Engineer: How does a binder grip a site made mostly of loops, where glycines and serines offer exposed backbone and hydrophobic side chains sit among charged ones? That is the problem posed by this MobA-like NTP transferase domain-containing protein from Actinomycetes.

The target sequence is: MSSVHAVLLAGGAGSRLEGRDKALLIRQGRTLLDHWTAALDERGVTGVVVGPAHLRPHLPVHLRLTREQPPLSGPAAAVCAGVRALPPAATDEPDAAVLLLSVDTVDPGPLLDWLRPRLPVLRPDGHDAVVPQDAHGRLQMLSCAVRLAWLGQRVERLEPSQAAGKSLRWLIDGVSAAHPVLPSEMGNDVDTAEDARRHSIELPPAEGPI

The starting minibinder, 70 residues long, is: MKEYKEMDLKEKLLYFLISREEGKKVLDKVGLEKFEEKYAEIKDVIFRDPEKDFDENLEKNLEDILEVLQ

Modelled complex:
């Protein structure tokens, strides 16, 4: 089995809900970030978390924390920062995969288990990416897998500033991709207070005037 | 004046807003100091759809951007 790495987006733009870090919101007694890091550890997936420095105390020591520069430059810049922080030797393995993930996904274990059996298509003479679609055909760019050698070369050829403001579609433009349908229960993410309530995520009342 | 492609994201957002009647009216009303204060929150709105570039998200989210500014 070829190695699997993760780039987990836990900061940057879109990472807050009502002024709070989504990564640190509590579900079932644990932060969303902790649910993710535990799920990755249980499955032997190592990687990099991309987010602000104040997440460090919430991360196990073996997971690296990095950030795009300048901060809040968009998802392509964040993924580039994550890929650059992966071990250099990882890009030498032609079939190695990198998972592009967001802390917003509330059920990390099922998603990871769904992705893993689909990773064997990632090889030089196969697909470069598995980019799931939902039931309506919308691409799920932060629940996807990319051949690390392909993405590493893409990132290596970019000036850091070129990714600022760019989409994940732009970043992986040119991949040969498979688009399996992601079961709806695995696509649940948190973008609103209603989403938080629906998934039993604690959202305390807004803090008073500062 | 810089070419648009040479602008940083803050400059592109300002240029986008002043180029639209409703954006210019809100900026005139609230001022650039308020814009600076809200800039990070506006970027959260712009980047919530990772499939689209910054520029593609500007027009789509104009109403939400103006709501954050006001």
């Amino acid at each position: 089995m070829s190695s699997v790495h993760a780039v987990l987006l836990a900061g940057g733009a879109g990472s807050r809900l009502e002024g709070r870090d989504k990564a640190l919101l509590i579900r079932q007694g644990r932060t969303l970030l902790d649910h993710w890091t535990a799920a990755l550890d249980e499955r032997g997936v190592t990687g990099v978390v991309v987010g602000p420095a104040h997440l460090r105390p919430h991360l196990p020591v073996h997971l690296r924390l990095t950030r795009e520069q300048p901060p809040l430059s968009g998802p392509a810049a964040a993924v580039c920062a994550g890929v650059r922080a992966l071990p250099p030797a990882a890009t030498d393995e032609p079939d190695a995969a990198v998972l592009l993930l967001s802390v917003d996904t509330v059920d990390p274990g099922p998603l990871l288990d769904w992705l893993r059996p689909r990773l064997p298509v990632l090889r030089p003479d196969g697909h470069d990416a598995v980019v799931p679609q939902d039931a309506h055909g919308r691409l799920q760019m932060l629940s996807c897998a990319v051949r690390l050698a392909w993405l590493g070369q893409r990132v290596e050829r970019l000036e850091p500033s070129q990714a600022a403001g760019k989409s994940l579609r732009w970043l992986i433009d040119g991949v040969s991709a498979a688009h399996p349908v992601l079961p709806s229960e695995m696509g649940n993410d948190v973008d609103t207070a209603e989403d938080a309530r629906r998934h039993s995520i604690e959202l305390p009342p807004a803090e008073g005037p500062i | 004046m810089k070419e648009y492609k040479e602008m940083d994201l803050k400059e592109k957002l300002l240029y986008f807003l002043i180029s639209r009647e409703e954006g210019k009216k809100v900026l005139d009303k609230v001022g650039l100091e308020k814009f600076e204060e809200k800039y990070a929150e506006i970027k959260d709105v712009i980047f919530r759809d990772p499939e689209k570039d910054f520029d593609e998200n500007l027009e789509k989210n104009l109403e939400d951007i103006l709501e954050v500014l006001q």

Analyst: Every structure and binding effect discussed here, however plausible, is computed rather than measured.

Engineer: Each round mutates the incumbent, the best binder so far, and is compared with it. What does K43M do?

Analyst: K43, in the binder's third helix, rests against target L72 and hydrogen-bonds to its backbone. With methionine, the modelled interaction gets much stronger, and this becomes the incumbent. M43 only grazes target A13, G14 and L72, but binder Y39 now meets L72, binder E41 meets G19, and binder D44 bonds to the target's S15 backbone. Removing the lysine may let the helix settle more favorably.

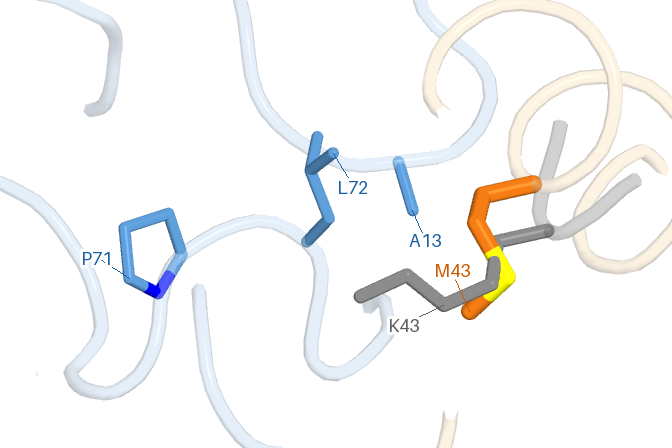
K43M near target A13, P71 and L72, with the old side chain gray, the new one orange and target residues blue. Each close-up shows one of several predicted models, with close polar atoms joined by dashes; the text goes by what most predictions agree on, which may be fewer bonds.

Engineer: What about D53L?

Analyst: D53, in the binder loop after helix 3, touches target K166 and hydrogen-bonds to S167, including its backbone. The modelled interaction becomes far weaker. No reliable pose emerges, so I can only infer that a bulky hydrophobic group suits this polar spot poorly.

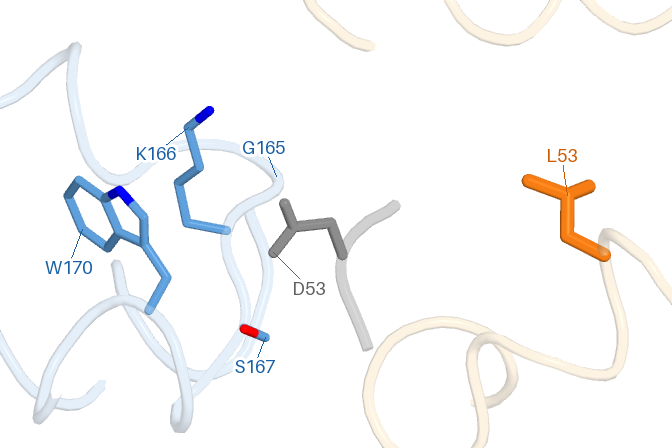
D53L overlaid on the incumbent's pose, beside target G165, K166 and S167.

Engineer: And Y39V+E41H, both in helix 3?

Analyst: Y39 lies against target L72, and E41 against target G19. This pair greatly weakens the modelled interaction, leaving the binder's placement uncertain. Valine may be too short to reach L72, but neither mutation is tested alone.

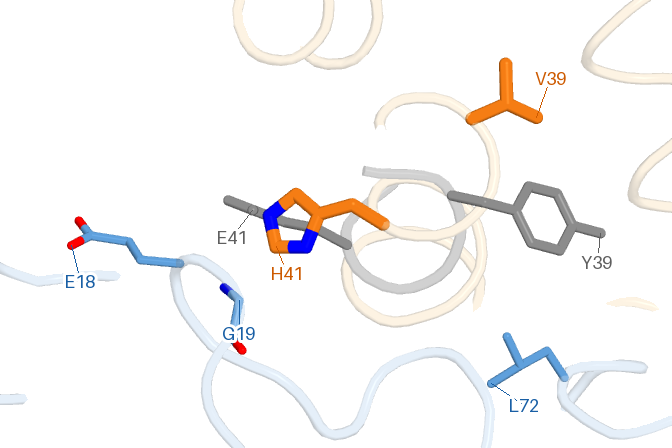
Y39V+E41H overlaid on the incumbent's pose, with target E18, G19 and L72.

Engineer: How does Y39R+F47H fare?

Analyst: Y39 covers target L72, while F47, also in helix 3, nestles among target A13, S73, G74, P75 and G165. The modelled interaction is much weaker, with no dependable pose. Both replacements are more polar and may spoil nonpolar packing, though their effects cannot be separated.

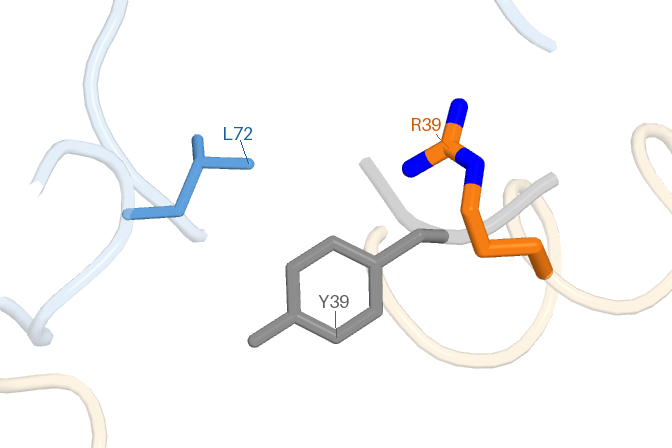
Y39R overlaid on the incumbent's pose, next to target L72.

Engineer: What happens with F47H+D53I?

Analyst: This changes the ring lying on target G74 and P75 and the aspartate bonded to target S167. The modelled interaction weakens sharply, and the binder cannot be placed with confidence. Isoleucine may share leucine's problem at position 53, histidine may pack poorly, or both.

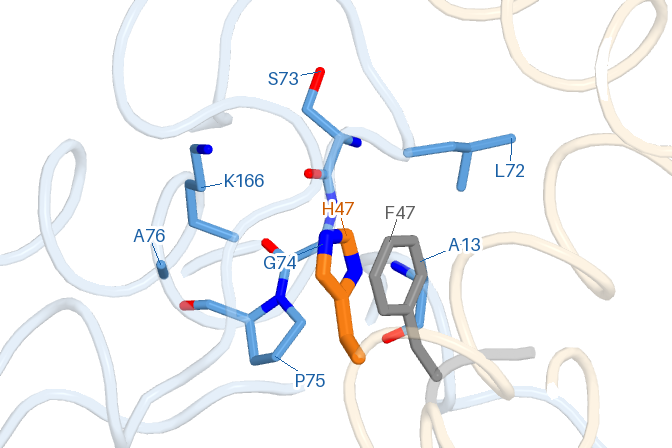
F47H overlaid on the incumbent's pose, among target A13, S73, G74 and P75.

Engineer: And D53S by itself?

Analyst: Again the starting point is D53's contact with target K166 and its bonds to S167. The modelled interaction stays about as strong, so the incumbent remains. Serine just brushes target G165, K166 and S167, and binder E41 leaves G19. The aspartate's bonds therefore look dispensable, which suggests that leucine's problem is its bulk or hydrophobicity.

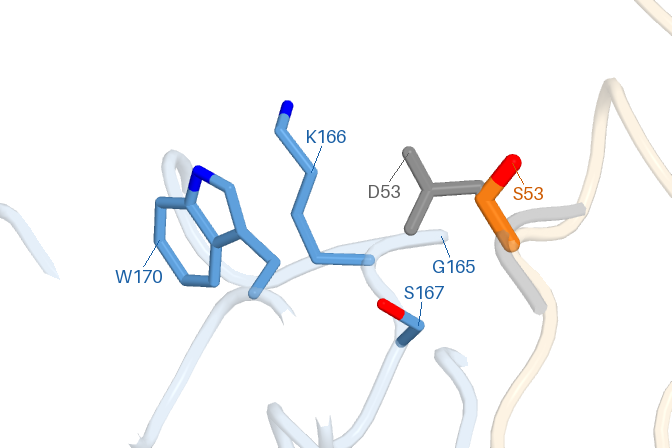
D53S beside target G165, K166 and S167.

Engineer: What comes of D44W+P50Q?

Analyst: D44, in helix 3, hydrogen-bonds to the backbone of target G14, S15 and R16. P50, in the binder loop, touches target P75, L142 and L168, and pairs backbone to backbone with L168. Here the modelled interaction gets weaker. W44 leans on A13 and G14 without the hydrogen bonds, while Q50 keeps only the P75 contact and the backbone bond. Binder E41 and E51 also lose touch with target G19 and M141, respectively. Either lost polar bonding or reduced packing could explain the result.

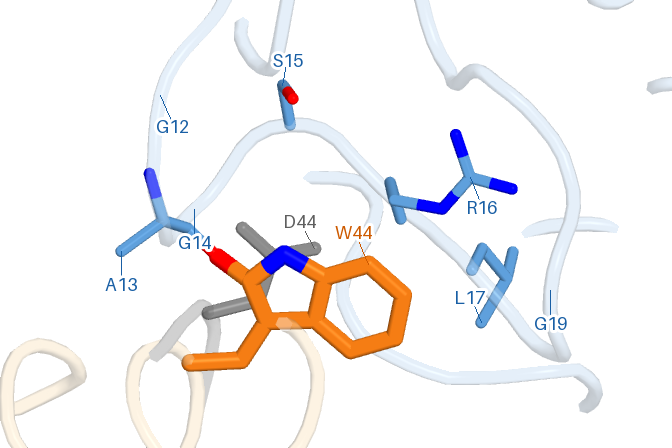
D44W against the target loop that includes A13, G14, S15 and R16.

Engineer: What does E51M+L58M give?

Analyst: E51, in the binder loop, touches target M141, forms a salt bridge with R169 and bonds through its backbone to S167. L58, in helix 4, has no lasting target contact. The modelled interaction grows stronger, and both mutations join K43M in the incumbent. M51 lies against target L139, M141 and R169, while M58 still makes no consistent contact. Binder E41 loses G19, P50 loses L142, and D44 loses its bond to the R16 backbone. Methionine's wider hydrophobic contact plausibly outweighs these losses and the salt bridge, although M58 could contribute indirectly.

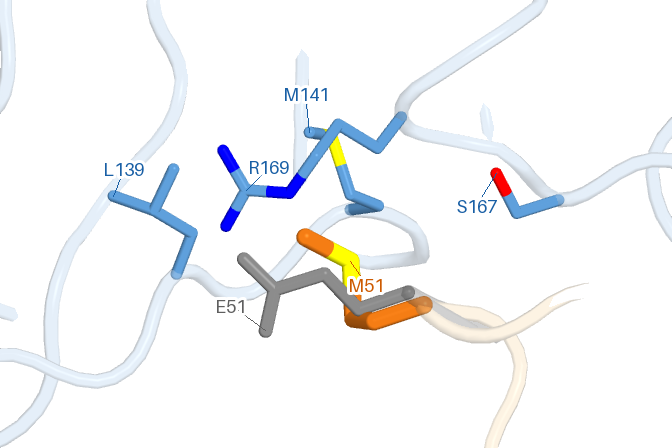
E51M with target L139, M141, S167 and R169.

Engineer: From there, what about L9N+M51E?

Analyst: L9, in helix 1, sits against target S73, A164 and G165, and M51 covers the target's L139 and M141. The result is a far weaker modelled interaction. N9 only skims target L72, S73 and G165, while E51 recovers its earlier bonds but misses L139. This loss seems larger than the preceding gain, hinting that leucine's packing matters too, though L9N is not isolated.

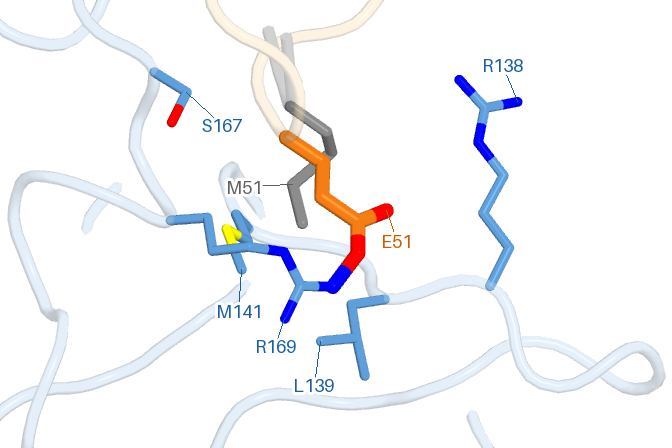
M51E among target R138, L139, M141, S167 and R169.

Engineer: And M51W alone?

Analyst: M51 contacts target L139, M141 and R169. Tryptophan makes the modelled interaction weaker. Yet it touches the same residues and adds a backbone bond to target S167, while binder D49 gains a salt bridge to R138 and binder P50 regains L142. The contacts do not explain the loss. Perhaps flexible methionine fits more comfortably than a rigid ring.

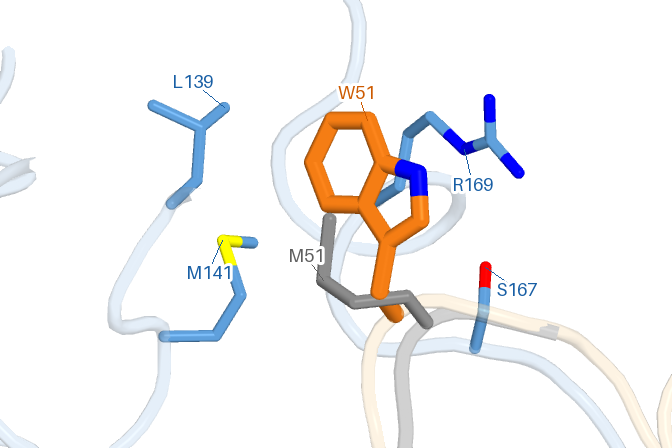
M51W beside target L139, M141 and R169.

Engineer: How about D44T+F47T?

Analyst: D44 now bonds to the target's G14 backbone and touches G14 and R16, while F47 spans target A13, S73, G74, P75 and G165. The modelled interaction comes out much weaker. T44 merely touches G14, and T47 reaches only A13 and G74. Binder Y39 also leaves L72, although binder P50 and D53 pick up contacts with L142 and S167, respectively. The threonines probably leave this surface poorly covered, but their shares are unknown.

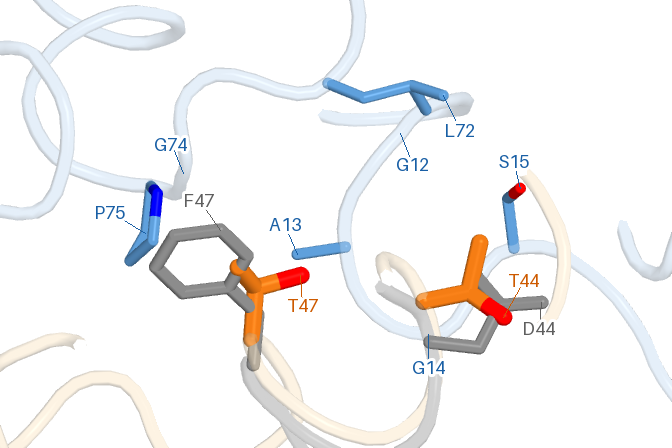
D44T+F47T near target A13, G14, G74 and P75.

Engineer: What is the effect of E41D+F47Y?

Analyst: E41 has no persistent contact in this incumbent, and F47 reaches across the target from A13 to G165. Together the mutations weaken the modelled interaction greatly. D41 gains a salt bridge with target R16, while Y47 keeps A13, G74 and P75 but loses S73 and G165. The added hydroxyl may be hard to accommodate, though E41D could also carry a cost.

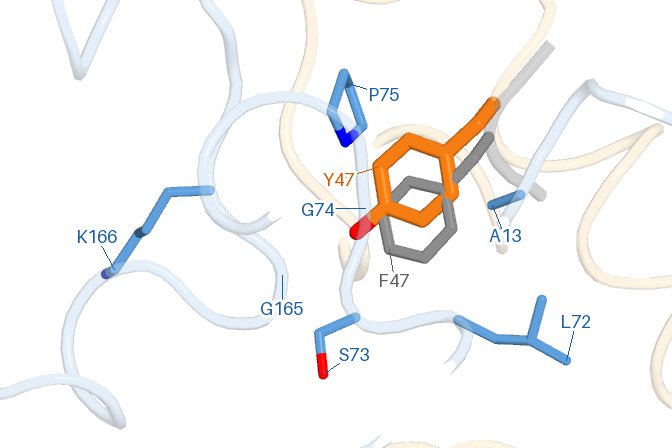
F47Y among target A13, S73, G74, P75 and G165.

Engineer: And F47K+K52R?

Analyst: F47 occupies the patch around target G74 and P75, whereas K52, in the binder loop, hardly reaches target S167. The modelled interaction is far weaker, and there is no trustworthy pose to inspect. Putting a charge in the ring's place is a likely cause, but K52R is not ruled out.

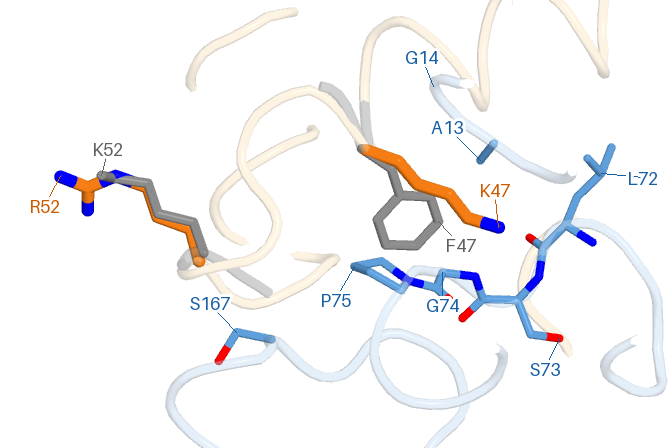
F47K+K52R overlaid on the incumbent's pose, with target A13, G74, P75 and S167.

Engineer: What does D44N+F47Y do?

Analyst: D44 holds the target's G14 backbone and touches R16, and F47 has its usual partners, including target G165. A much weaker modelled interaction follows. N44 bonds to the backbone of G14, S15 and R16, and Y47 keeps all the ring's partners except G165, so the contacts hardly account for so large a loss. Both tyrosine variants lose G165, which casts suspicion on the hydroxyl, but the aspartate's charge may matter too.

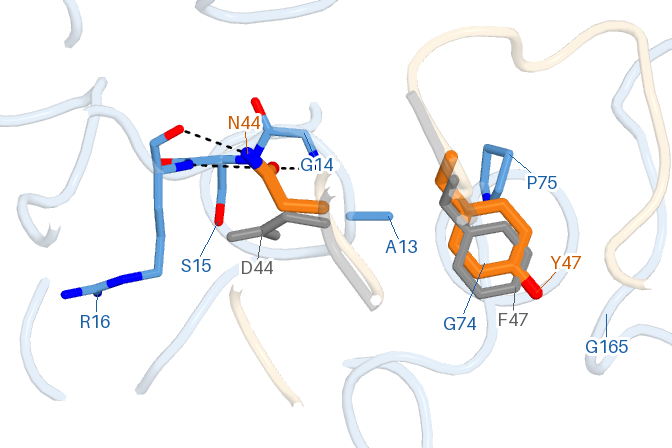
D44N+F47Y with target G14, S15, R16, P75 and G165.

Engineer: And D44Y+F47S?

Analyst: These replace the aspartate at target G14 and R16 and the ring spanning target A13, P75 and G165. The modelled interaction gets far weaker. Y44 touches target G12, R16 and L72 without the backbone bond, and S47 reaches only A13. Binder P50 regains L142, but binder Y39 loses L72. A ring at 44 apparently cannot make up for the lost bond and packing.

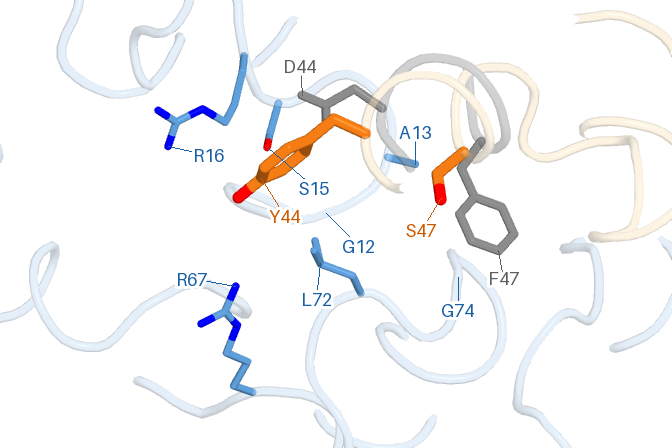
D44Y+F47S near target G12, A13, R16 and L72.

Engineer: Which design is best overall?

Analyst: It is K43M+E51M+L58M, with a confidently predicted interface and a modelled interaction much stronger than at the start.

Its sequence is: MKEYKEMDLKEKLLYFLISREEGKKVLDKVGLEKFEEKYAEIMDVIFRDPMKDFDENMEKNLEDILEVLQ

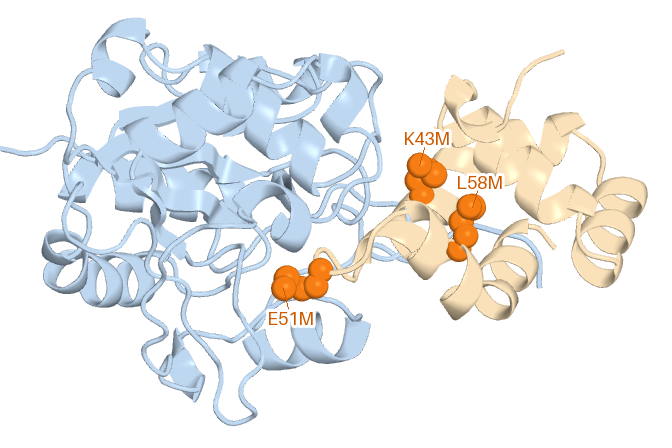
The whole final complex, with the target pale blue, the binder pale orange and side chains that differ from the start as orange spheres.

Engineer: So what does this target want from a binder?

Analyst: The predictions favor nonpolar packing framed by hydrogen bonds to the target's backbone. Binder F47 sits centrally on A13, S73, G74, P75 and G165. Every variant replacing it fares much worse, even with tyrosine, although each carries a second mutation. Around it, binder L9 covers S73, A164 and G165, and binder Y39 covers L72. The binder's D44 bonds to the G14 backbone, while its P50 and F54 pair their backbones with target L168 and G165, respectively.

The predictions also favor methionine over lysine at binder position 43, flexible methionine at 51 against target L139 and M141, and a small polar residue, aspartate or serine, at 53. They argue against tryptophan at 51, bulky hydrophobic groups at 53 and polar or charged replacements at 47. Nor does an extra salt bridge or hydrogen bond guarantee a stronger modelled interaction.